Designing a nanobody against a helix-turn-helix regulator

The target is a helix-turn-helix transcriptional regulator from Streptosporangiales, possibly one domain of it: MQVTKADGRKIREKREAADLTVDELVDALTKREKITRHPDTIRNLELGHKQPGFKLLNAIARVLNVPREELLADDGAEVNA

The starting nanobody and first reference, numbered sequentially along its chain: QVQLVESGGGLVQPGGSLRLSCVASGFTFSSYSMNWFRQAPGKEREFVAGVSPGDGRTYYADSVKGRFTVSRDDAKNTVYLQMNSLKPEDTGVYYCKRVKTDSSPSLWGQGTQVTVSS

All structures and binding outcomes here are predictions, and none has been checked by experiment.

What happens with S52N, which replaces a CDR2 serine that hydrogen-bonds to the target's R12? Computed binding goes down. The variant cannot be placed reliably on the target, so any explanation is an inference, but the longer asparagine may not fit where serine does.

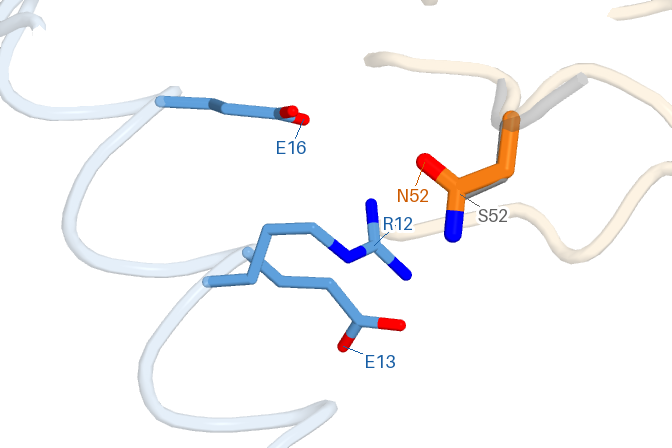
S52N is overlaid on the reference pose near target R12, E13 and E16, with the old side chain gray, the new one orange and target residues blue. These views use one predicted model apiece and draw its polar contacts as dashes; the text counts only contacts that most of the models share.

What about R57Y+V99G+D102P? The binder's R57 forms a salt bridge with target E13 and lies against R9, close to the like charges of R9 and R12. In CDR3, V99 rests on target E16, while D102 pairs with target R43 near the negative D23. The combination is predicted to weaken binding. No clear pose emerges, and the loss cannot be pinned on any one replacement.

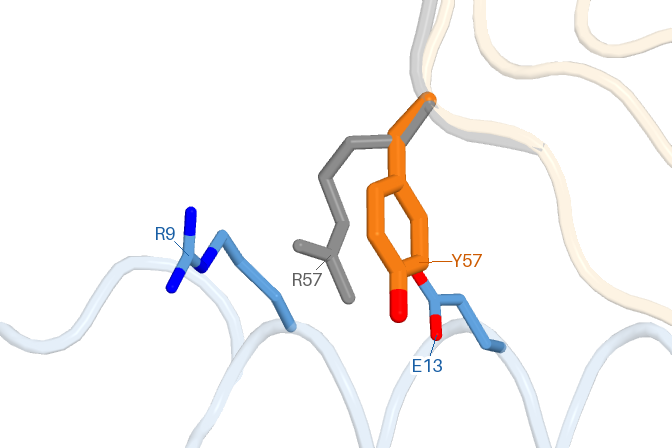
R57Y is overlaid on the reference pose beside target R9 and E13.

How does V99I fare, adding one carbon to the valine that sits against target E16? It is predicted to be damaging. Its contacts are uncertain, though the space may be too snug for a larger side chain.

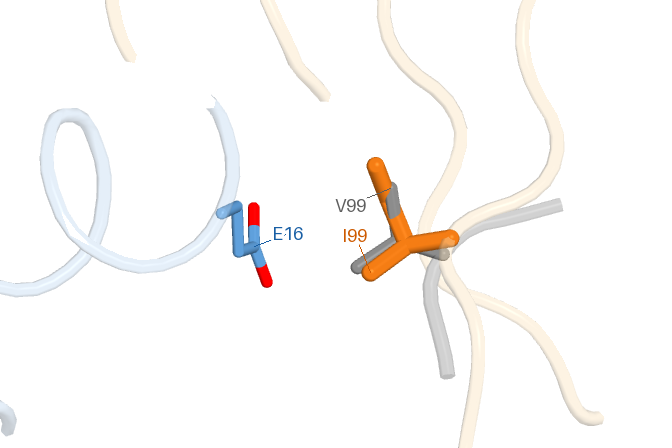
V99I is shown beside target E16.

What does Y59R do, given that this CDR2 tyrosine lies against target E13 and hydrogen-bonds to E16? The variant is predicted to bind more weakly and has no dependable pose. Arginine complements glutamates in charge, but it probably cannot reproduce the fit of a flat ring tipped with a hydroxyl.

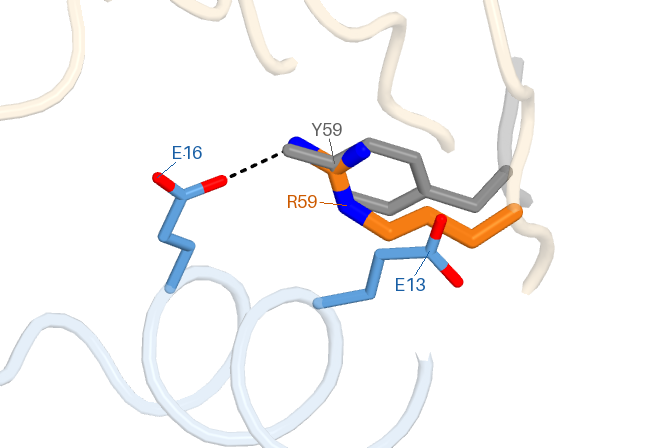
Y59R is shown with target E13 and E16.

And R57Y alone, which removes both the attraction to target E13 and the positive charge near R9 and R12? It is predicted to diminish binding. No trustworthy placement results, which suggests that in this reference the salt bridge is worth more than the repulsion costs.

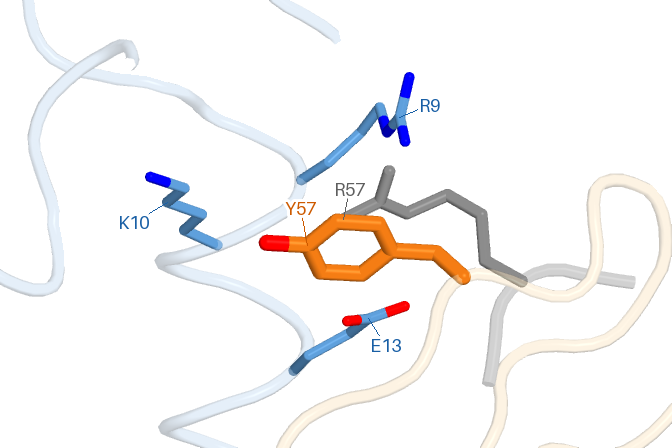
R57Y appears among target R9, K10 and E13.

What if S52Y puts an aromatic ring in place of the serine bonded to target R12? Computed binding falls, and the pose is unresolved. Like asparagine, tyrosine can form hydrogen bonds but is larger than serine, so crowding is a plausible cause.

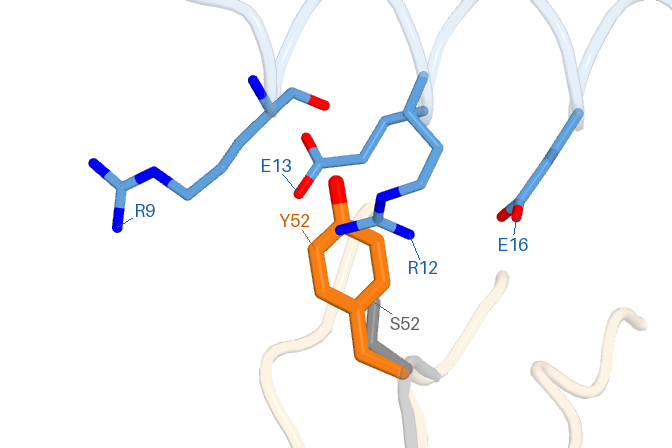
S52Y is overlaid on the reference pose near target R9, R12, E13 and E16.

What follows from D102G, which strips away the side chain that pairs with target R43 and sits near D23? The replacement is predicted to weaken binding. The model settles on no arrangement, but a lost salt bridge and a floppier loop could both contribute.

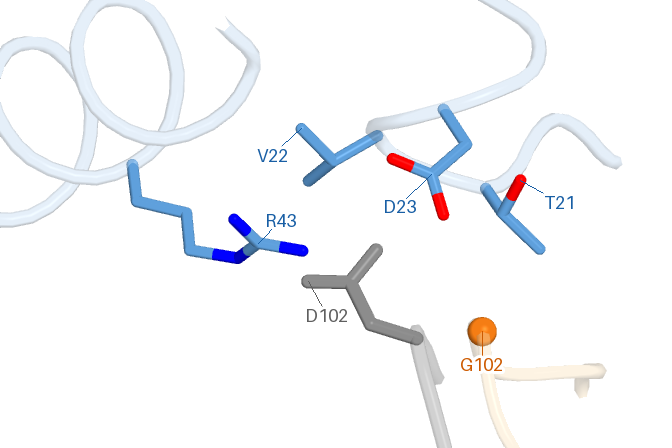
D102G is shown with target T21, V22, D23 and R43.

How about D102S, leaving a small polar group where the aspartate meets target R43? This too is predicted to be damaging. With the pose in doubt, we can only infer that a short, neutral hydroxyl does not stand in for the carboxylate.

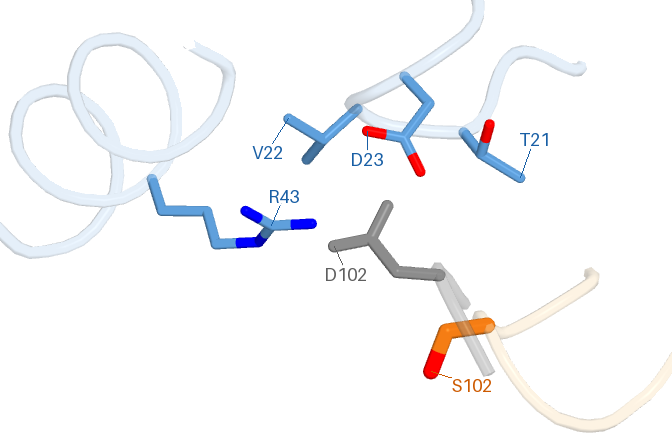
D102S is shown with target T21, V22, D23 and R43.

Where does T101H+D102Q+S106G take us? Besides changing the partner of target R43, it replaces two CDR3 residues that only graze the target, T101 at T21 and S106 at D19. Computed binding goes down, with no credible pose. Losing the salt bridge would fit the single replacements of D102, but the other two changes may matter as well.

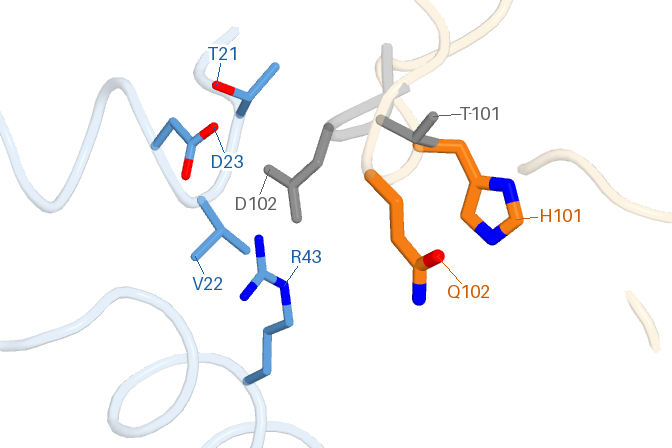
D102Q and T101H are overlaid on the reference pose near target T21, D23 and R43.

What comes of Y59S, which keeps a hydroxyl but drops the ring from the tyrosine contacting target E13 and E16? This variant is predicted to bind more weakly. Its placement is uncertain, but serine likely offers too little surface for E13 and too little reach for E16.

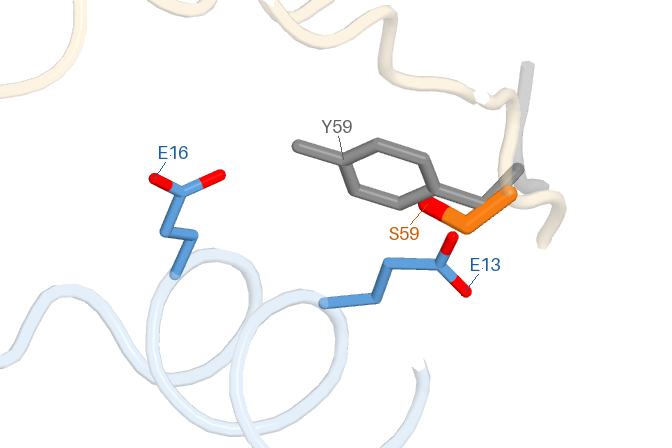
Y59S is shown with target E13 and E16.

What should we expect from D55L+R57Y+K97R? The binder's D55 has no lasting target contact, R57 pairs with target E13 beside R9 and R12, and K97 in CDR3 forms a salt bridge with target D19. Together the replacements are predicted to boost binding greatly, and all three pass into the new reference.

The pose shifts. Y57 lies against target L47, R97 keeps the bridge to D19 and adds a hydrogen bond to the backbone of target E16, and L55 still finds no steady partner. Elsewhere, the binder's N35 gains a hydrogen bond to E16, its Y59 meets target R9, and its F47 moves from target A17 to E13. Binder D62 leaves the like charge of target E70, and D102 loses target R43. Since R57Y alone is predicted to be damaging, its effect appears to depend on its companions. Arginine's broader hydrogen-bonding group at 97 may anchor a pose that suits the tyrosine, but no variant isolates that contribution.

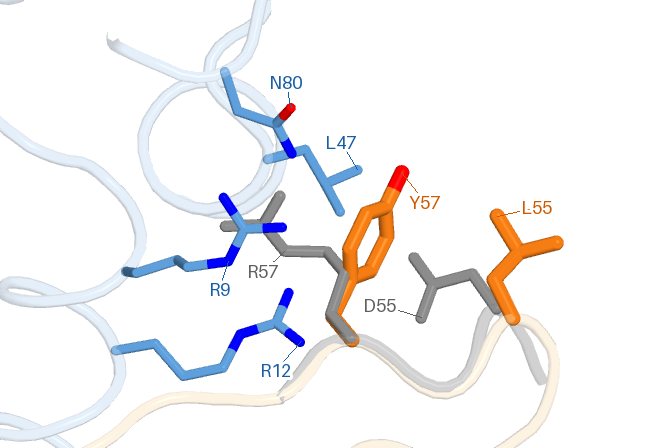
R57Y and D55L are shown with target R9, R12, L47 and N80, with the earlier binder overlaid on the variant's pose.

How does this reference respond to P53A+V99G+D102G? P53 in CDR2 makes no consistent target contact, V99 rests on target E16, and D102 now hydrogen-bonds to target T21 while lying against both it and the like-charged D23. Computed binding goes down sharply, and no firm pose remains. The two glycines remove contact surface, and all three changes may loosen their loops.

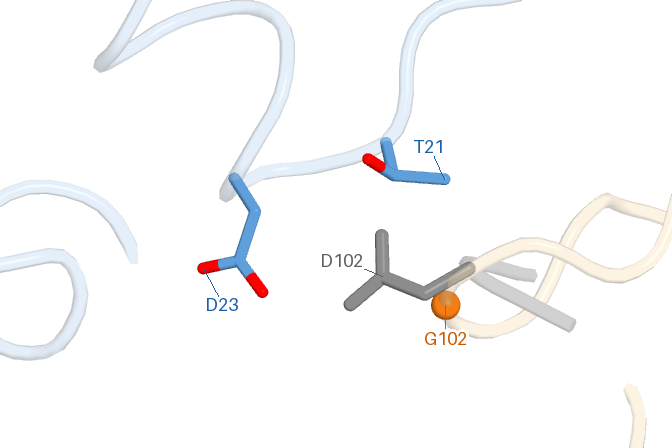
D102G is overlaid on the reference pose beside target T21 and D23.

What of S52F+V99L+S106T? Here S52 only brushes target R12, V99 still meets target E16, and S106 hydrogen-bonds to target D19. The set is predicted to be severely damaging. The complex cannot be modelled with confidence, but each side chain grows, and crowding would agree with the earlier enlargements at 52 and 99.

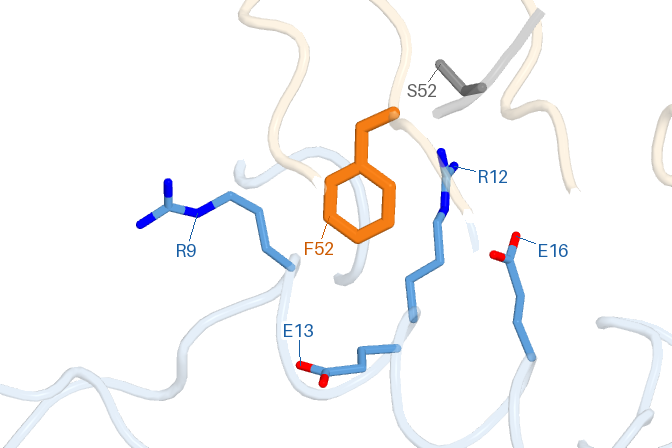
S52F appears among target R9, R12, E13 and E16.

Which way does D102N go, putting an amide in place of the carboxylate that bonds to target T21 and presses against D23? It is predicted to strengthen binding, and this variant becomes the reference. N102 keeps the hydrogen bond to T21, still lies against D23 and now hydrogen-bonds to it too. The likely reason is that asparagine preserves the shape while exchanging a repelling charge for a hydrogen-bond donor. The bridge to target R43 is already gone in this pose, so giving up the charge probably costs little.

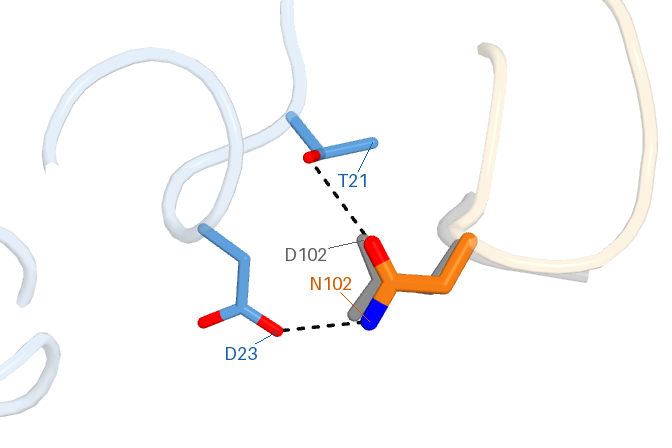
D102N is shown with target T21 and D23.

What happens under R97G+V99K+N102T? R97 holds target D19 and the backbone of E16, V99 sits against that same glutamate, and N102 bonds to target T21 and D23. The variant is predicted to bind far more weakly and yields no reliable pose. Glycine cannot make the arginine's side-chain bonds, and lysine at 99 apparently does not compensate, though each replacement's share is unknown.

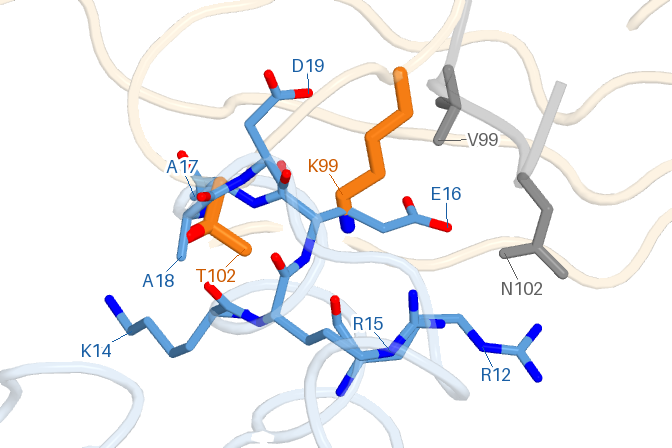
N102T and V99K are overlaid on the reference pose, with target residues including R15, E16 and D19.

And Y57H+Y59F+N102K? In the current reference, Y57 lies against target R9, R12 and L47 and hydrogen-bonds to the backbone of E46. Y59 covers target R9, R12, E13 and E16, hydrogen-bonding to the last, while N102 links target T21 and D23. These replacements are predicted to diminish binding greatly. The new contacts cannot be read, but a smaller ring at 57, a missing hydroxyl at 59 and a long, charged chain at 102 could each disrupt those bonds.

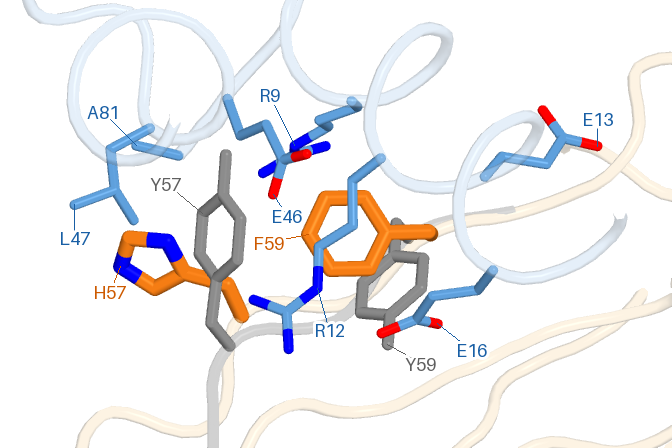
Y59F and Y57H are shown with target residues including R9, R12, E16, E46 and L47.

What results from N35D+T58I+R97K? N35 in CDR1 hydrogen-bonds to target E16, T58 in CDR2 bonds through its backbone to target R9, and R97 engages target D19 and the E16 backbone. Computed binding drops steeply, leaving the pose undetermined. Aspartate may repel E16, and lysine may fail to make both of arginine's contacts. The backbone bond says little about what isoleucine does at 58.

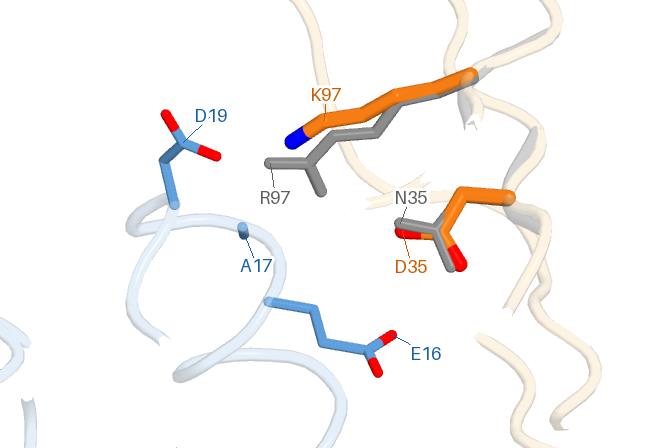
R97K and N35D are overlaid on the reference pose near target E16, A17 and D19.

The best design overall carries D55L+R57Y+K97R+D102N: QVQLVESGGGLVQPGGSLRLSCVASGFTFSSYSMNWFRQAPGKEREFVAGVSPGLGYTYYADSVKGRFTVSRDDAKNTVYLQMNSLKPEDTGVYYCRRVKTNSSPSLWGQGTQVTVSS

It is predicted to bind far more tightly than the starting nanobody, although its modelled interface is only moderately certain.

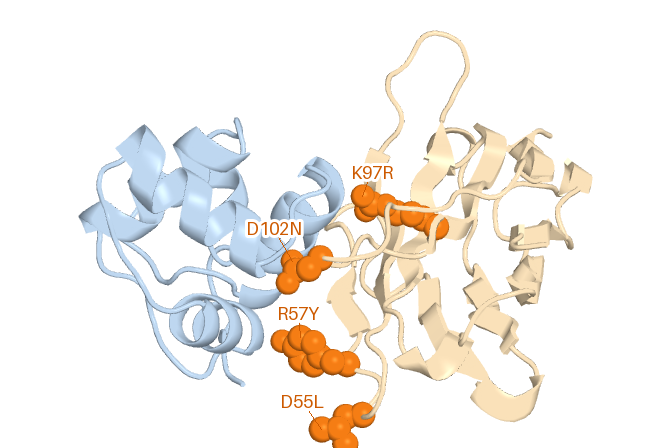
The whole final complex shows the target in pale blue and the binder in pale orange, with the side chains of D55L+R57Y+K97R+D102N as orange spheres.

What, then, does this target want from a binder? The predictions favor hydrogen-bond donors and well-placed positive charges along its acidic surface. Target E16 is held by the binder's N35, Y59, R97 and V99, and target D19 by R97, S106 and K100, which also pairs with target E24. A neutral amide at binder position 102 suits target T21 and D23. Tyrosines at 57 and 59 cover the patch around target R9, R12, E13 and L47, although Y57 is favored only in the company of L55 and R97. The framework adds support, with F37 on target A17, F47 on target E13, and D62 paired with target K10.

The predictions disfavor enlarging the binder's S52 or V99, giving up the tyrosine at 59, and putting glycine at 102. Less certainly, because the evidence comes from combined replacements, they also argue against an acid at 35, further glycines in CDR3 and the loss of arginine at 97.